# Reshaping a nanobody against a DUF2255 protein

The surface this nanobody covers is a patch of strands and loops on a DUF2255 domain-containing protein from Actinomycetes. It mixes hydrophobic side chains, exposed backbone and charged residues, and takes in the target's C-terminus.

Target sequence: MSTWTDAELTTVDAVDELYVASVRPDGTMTRPVTIWAVRVDDRVYLRSVHGRGANWFKATRASGLGHVSIGGVERDVIFTEITDDAEQAQISQAYQAKYGRYAKSIVDSTRTPDALAATLLAIPR

Starting nanobody: QVQLQESGGGLVQAGGSLRLSCAASGTILSSDVMGWYRQAPGKEREFVATIEGDTPAGYADSVKGRFTISRDNAKNTVYLQMNSLKPEDTAVYYCAVFKDNTTRPRGLYVYWGQGTQVTVSS

Modelled complex:
């Protein structure tokens, strides 16, 4: 089982945009989509601000496998859904801390019920 | 080069349990990801659970706390323990192995089993 290195976690803190791709059932990769990502301790999280219906989020549910690219960091990952309320609160705080310089309505979109329902932990493999 | 055979499906009443098994022929490495997937009639195949090595790596939200994936490396077999079954769990359940592929950019070789039917009556 792989973990995120300290250098990779620092990059997640410093770089706004993560590119996410998913493994399709036939083994091919989807085209990368630009999203926001946050770190809490040694964990990296992704949320779909457009909820579970977003194409990139649905793609993560097809195989549960994918790839992330952020600031020169490239990692194959496994996606798992997060539902624990305390963990969700930490994730929401991390979005505010990392992206709080953006307009309030934009940052607030990361903590709606729809966004919480579409929250993934990215586990490096 | 890898063949997968699922077993353990059947008809069960809601609230019941089933244990699915998937035996693999061929070489499966600890770095290869194995998983369970399901397809209900008229729906797309969906992710259920994955395991890397002997450590469960992910579950679909709809099955968390009810299903457990495990792997017996000596038998080259992956299992899905399905508890507290609901009618919504009715589907054909497929086993898959995702192997690294040096000939595809960031793709994987995928091997699928033939599926085993699980039917949960209300």
């Amino acid at each position: 089982m792989s973990t995120w290195t300290d250098a990779e976690l620092t990059t997640v803190d410093a770089v706004d945009e993560l590119y996410v791709a998913s493994v399709r059932p036939d083994g091919t990769m989807t085209r990368p989509v630009t999203i926001w990502a946050v770190r809490v301790d040694d964990r990296v999280y992704l949320r779909s601000v457009h909820g579970r219906g977003a194409n990139w989020f649905k793609a993560t549910r097809a195989s549960g496998l994918g790839h992330v690219s952020i600031g020169g960091v490239e990692r194959d990952v496994i996606f798992t859904e997060i539902t624990d309320d305390a963990e969700q609160a930490q994730i929401s705080q991390a979005y505010q801390a990392k992206y709080g310089r953006y307009a309030k309505s934009i940052v607030d979109s990361t903590r709606t019920p729809d966004a919480l329902a579409a929250t993934l932990l990215a586990i490096p493999r | 080069q890898v063949q997968l055979q699922e077993s353990g499906g059947g008809l069960v009443q809601a609230g019941g349990s089933l244990r699915l098994s998937c035996a693999a022929s061929g070489t499966i490495l600890s770095s290869d990801v194995m998983g369970w997937y399901r397809q209900a009639p008229g729906k797309e195949r969906e992710f259920v659970a994955t395991i890397e090595g002997d450590t469960p790596a992910g579950y679909a939200d709809s099955v968390k706390g009810r299903f457990t994936i495990s792997r017996d490396n000596a038998k080259n077999t992956v299992y899905l323990q399905m508890n507290s079954l609901k009618p919504e769990d009715t589907a054909v359940y497929y086993c898959a192995v995702f192997k690294d592929n040096t000939t595809r950019p960031r793709g994987l070789y995928v091997y699928w089993g033939q599926g085993t039917q699980v039917t949960v009556s209300s």

Numbering runs sequentially along each chain, without an antibody scheme. All structures and outcomes here are computed predictions, and none comes from an experiment. Each round applies swaps to the baseline, the best nanobody so far.

## Round 1: G58Y+F98Y+R106Y

Claim: G58Y+F98Y+R106Y is predicted to bind better than the baseline. Agree or disagree?

Result: Disagree; it is predicted to bind far worse. In the baseline, F98 nestles against target V23, S63 and L65, R106 forms a salt bridge with target E74, and G58 skims target I78 and T80. The variant cannot be placed with confidence, so its contacts cannot show which tyrosine is responsible.

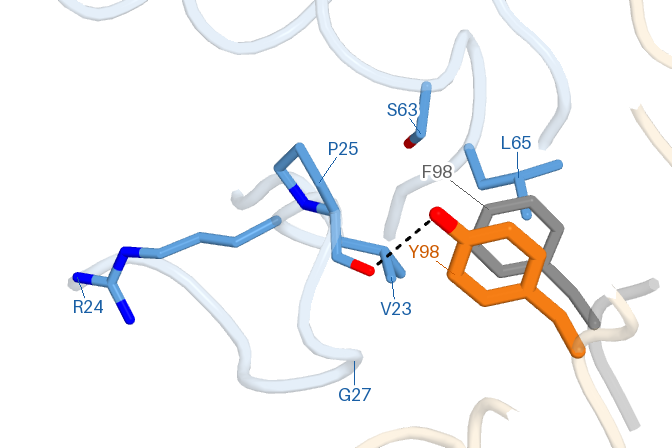
F98Y near target V23, S63 and L65, with the old side chain gray, the new one orange and target residues blue. In every panel, a dashed line is a polar contact in that particular model; the discussion ignores those that don't recur across predictions.

## Round 2: R104Q

Is predicted binding worse or better with R104Q?

Result: Neither; about unchanged. In CDR3, R104 only grazes target D26, G27 and T28, and glutamine makes no lasting contact. The charge seems to contribute little, and the baseline stays.

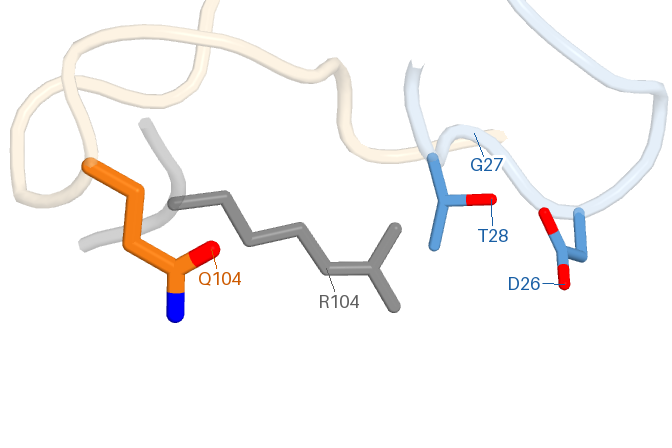
R104Q beside target D26, G27 and T28.

## Round 3: L108V

What is your verdict on L108V: a help, a hindrance or neither for modelled binding?

Result: Neither, really, so leucine stays. Valine trades contact with target V23 for contact with target G27, while keeping the backbone hydrogen bond to that glycine. This bond needs no particular side chain, which may explain the tolerance.

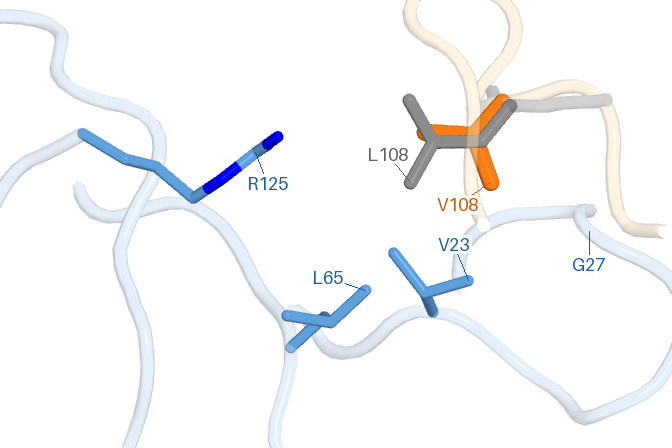
L108V with target V23 and G27.

## Round 4: R106G+L108Y

Would you estimate that R106G+L108Y strengthens, weakens or preserves binding?

Result: Strengthens, by this prediction, and both swaps enter the baseline. G106 gives up the salt bridge to target E74 and most contact nearby. Y108 keeps leucine's contacts and adds a hydrogen bond to target R125, plausibly because its ring carries a hydroxyl farther out. This round does not separate the two effects.

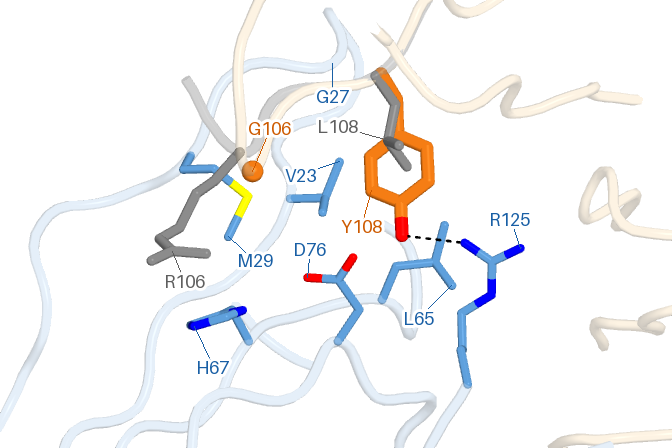
R106G+L108Y among target V23, M29, H67 and R125.

## Round 5: V33S+Y59R+G107R

Is V33S+Y59R+G107R a predicted upgrade?

Result: No, a downgrade. In CDR1, V33 rests against target L65 and R125, whereas the smaller, polar serine reaches only the leucine. R59 retains the backbone hydrogen bond to target T80, and position 107 remains peripheral. Binder K64 also loses its bond to target E81, and binder D100 sits near the like-charged target D76. No single swap can be blamed.

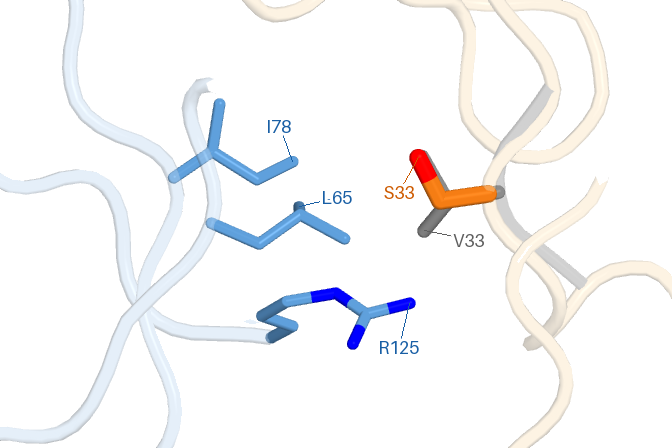
V33S near target L65, I78 and R125.

## Round 6: A57K+Y59R+Y108R

Pick the word for predicted binding with A57K+Y59R+Y108R: stronger or weaker?

Result: Weaker. The nanobody docks differently: position 57 leaves target M1 and I78, position 59 loses target T80, and R108 ends up by target D13 and the like-charged R39. Three added positive charges may be incompatible with the original fit.

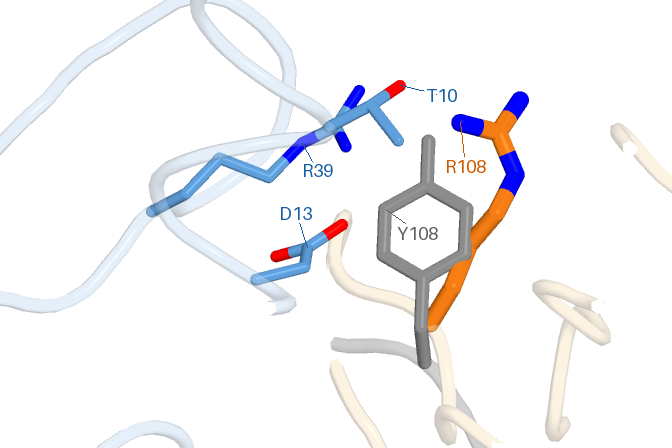
Y108R near target T10, D13 and R39, with the old binder laid onto the new pose.

## Round 7: D100R

Claim: D100R improves on the baseline's computed binding. Agree or disagree?

Result: Disagree; it is about equal and is not kept. In CDR3, aspartate pairs with target R125, while arginine pairs with target D76 and lies close to the positive R125. One salt bridge apparently substitutes for the other.

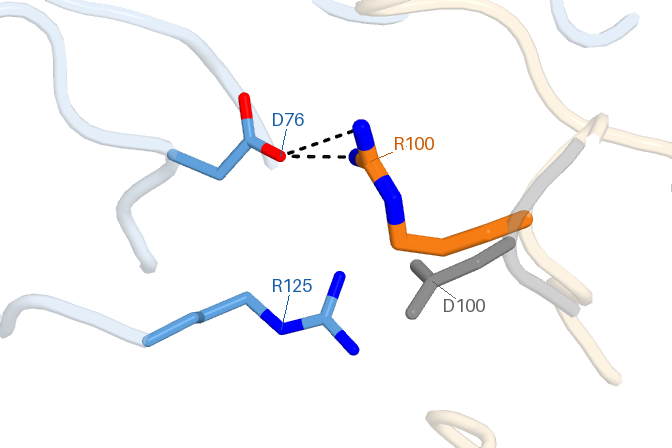
D100R with target D76 and R125.

## Round 8: T50I+Y108T

Is modelled binding worse or better with T50I+Y108T?

Result: Worse. I50 gains hydrophobic contact with target I78, but the short T108 loses target V23 and R125, keeping only its backbone bond. Binder S31 and V33 also release target R125, and binder F47 parts from target S63. These losses probably outweigh the gain.

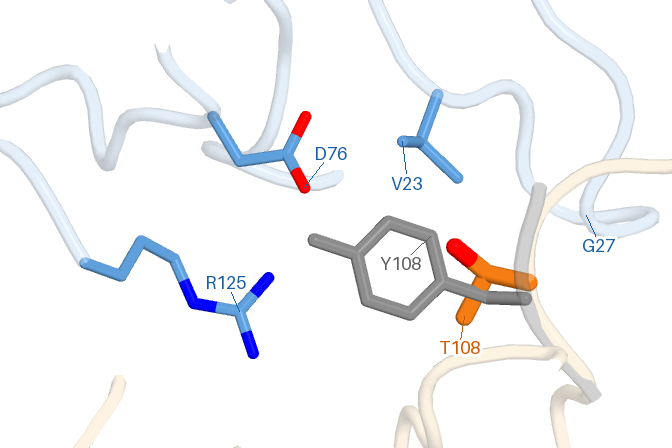
Y108T near target V23, G27 and R125.

## Round 9: D54E+P56L+D100R

Your verdict on D54E+P56L+D100R: a help, a hindrance or neither for predicted binding?

Result: A large help, and all three join the baseline. In CDR2, P56 merely brushes target M1, whereas leucine settles against target M1, I78, I123 and R125. Position 54 makes no steady contact either way, R100 bridges to target D76, and binder Y59 gains a backbone bond with target E81. Since D100R alone changes little, hydrophobic burial of L56 is a plausible explanation, though it is not isolated.

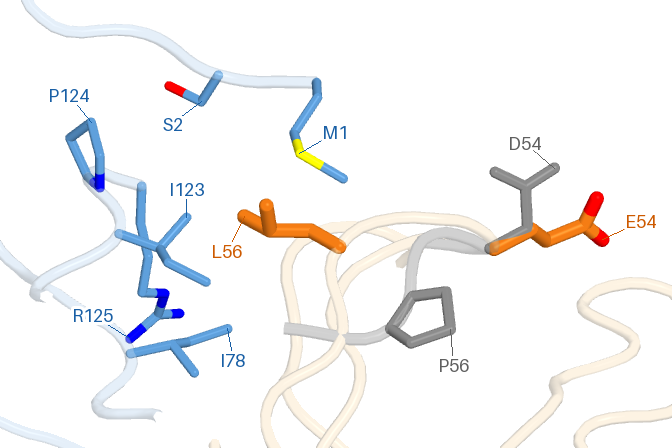
D54E+P56L with target M1, I78, I123 and R125, the old binder laid onto the new pose.

## Round 10: L56W

What is your best estimate: does L56W strengthen, weaken or preserve binding?

Result: Weakens it greatly, by this prediction. Tryptophan lies against target M1 and S2, abandoning I78, I123 and R125, and binder S31 loses its bond to that arginine. The double ring appears too bulky for the space leucine occupies.

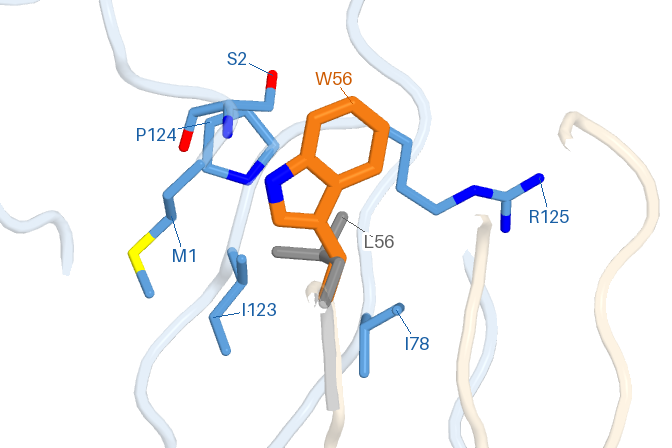
L56W with target M1, S2, I78 and I123.

## Round 11: R100L

Is R100L an upgrade in computed binding?

Result: No, a downgrade. Leucine forfeits the salt bridge to target D76 and finds no stable partner. Together with round 7, this suggests that position 100 benefits from pairing with one of the target's neighboring charges.

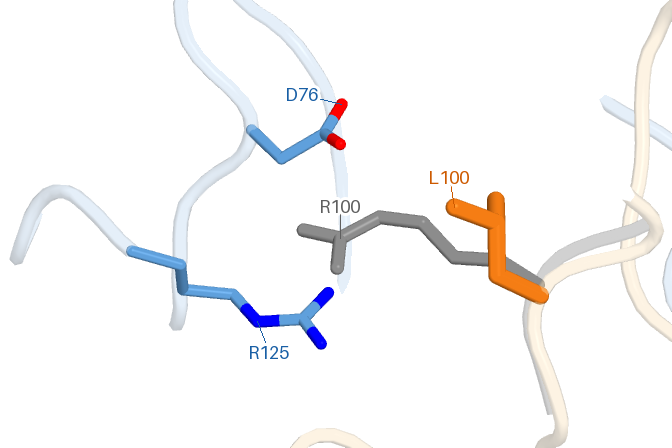
R100L beside target D76 and R125.

## Round 12: E52I+R100D+Y108V

Which word fits modelled binding with E52I+R100D+Y108V: stronger or weaker?

Result: Weaker, by a wide margin. I52 exchanges a salt bridge to target R125 for contact with target M1, I78 and R125. D100 sits near the negative target D76 without recovering its earlier salt bridge, and V108 retains only the backbone bond to target G27. The combined loss of polar partners may explain the drop.

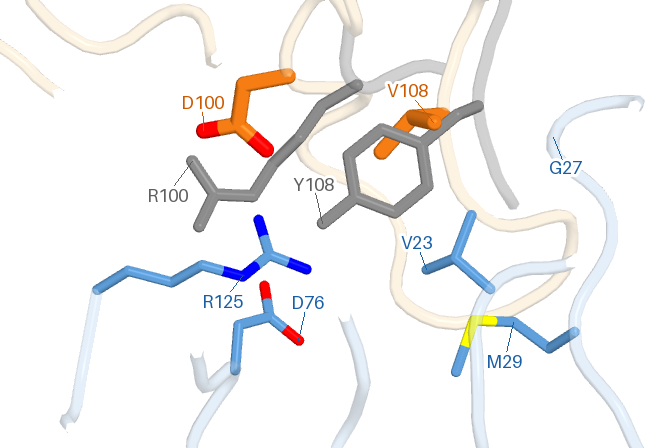
R100D+Y108V among target V23, G27, D76 and R125.

## Round 13: S31T+L56F+G58F

Claim: S31T+L56F+G58F is expected to bind better than the baseline. Agree or disagree?

Result: Disagree; it is expected to bind far worse. T31 loses the backbone bond to target R125. F56 touches only target M1, while F58 takes over target I78 and I123. Binder Y59 and D61 both lose backbone bonds to target E81, suggesting that the added rings crowd CDR2 out of position.

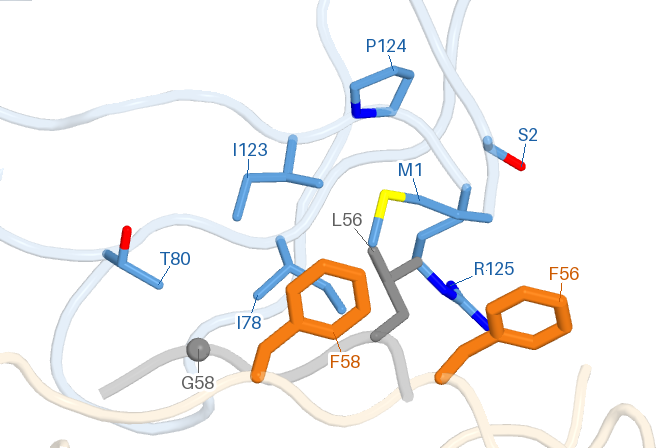
L56F+G58F near target M1, I78, T80 and I123.

## Round 14: E52V

Does predicted binding get worse or better with E52V?

Result: Better, and the swap enters the baseline. This CDR2 position surrenders its salt bridge to target R125 and leans on target I78 instead. Binder V33 regains contact with target R125, binder S31 loses its bond there, and binder R100 no longer sits close to that like charge. Hydrophobic contact and reduced repulsion may be worth more than the lost bonds.

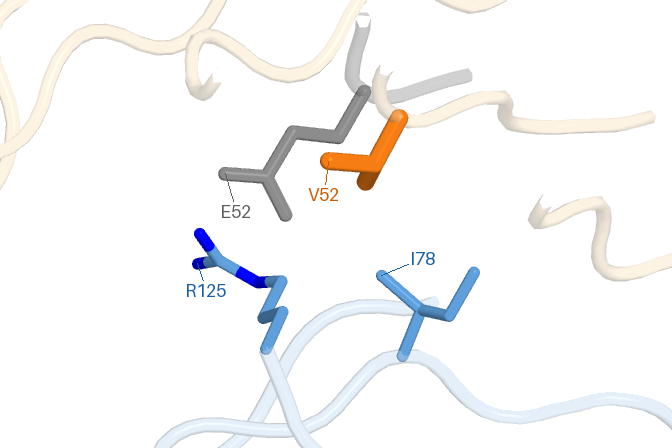
E52V with target I78 and R125.

## Round 15: Y108L

How would you judge Y108L: a help, a hindrance or neither for computed binding?

Result: A hindrance, so tyrosine stays. Leucine keeps target V23 and the backbone bond to target G27, but loses target M29, L65 and the hydrogen bond to R125. This lone swap shows that tyrosine matters in this baseline, probably through both its ring and its hydroxyl.

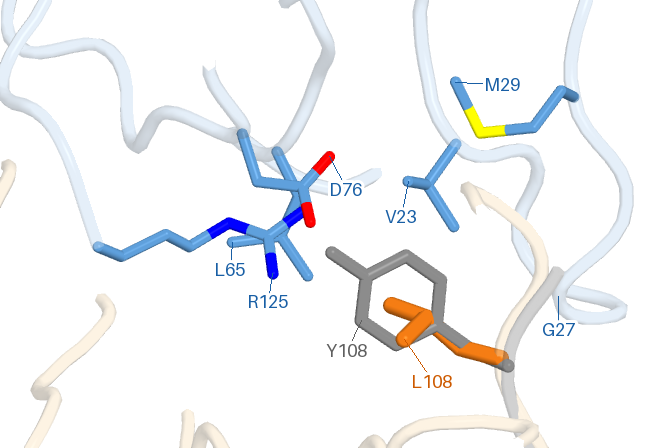
Y108L among target V23, M29, L65 and R125.

## The resulting design

The best design comes from round 14. It carries E52V+D54E+P56L+D100R+R106G+L108Y and is predicted to bind far better than the start, with a confidently modelled interface.

Final nanobody: QVQLQESGGGLVQAGGSLRLSCAASGTILSSDVMGWYRQAPGKEREFVATIVGETLAGYADSVKGRFTISRDNAKNTVYLQMNSLKPEDTAVYYCAVFKRNTTRPGGYYVYWGQGTQVTVSS

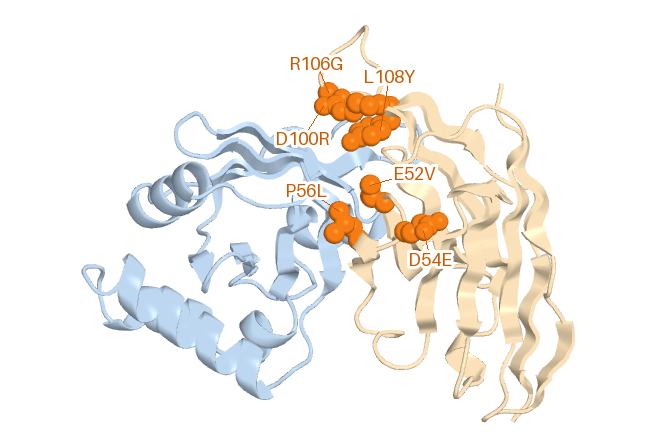
The whole final complex, with the target pale blue, the binder pale orange and side chains that differ from the start as orange spheres.

## What does this target want from a binder?

The predictions favor moderately sized aliphatic side chains in CDR2: valine at 52 against target I78, and leucine at 56 by target I123. In CDR3, they favor tyrosine at 108, spanning target V23 and R125, and a charged residue at 100 that finds a partner, here arginine with target D76.

Around these, binder V33 and F98 cover target L65, while framework Y37, F47 and W112 hydrogen-bond to the backbone of target loops. Binder Y59, D61 and K64 hold the target strand at E81. None of these is tested alone.

The predictions argue against large aromatics at 56, smaller replacements for tyrosine at 108, and leucine at 100. Variants adding several rings or several positive charges at once also fare poorly. Salt bridges need judging individually, since the modelled interface improves while giving up those at binder positions 52 and 106.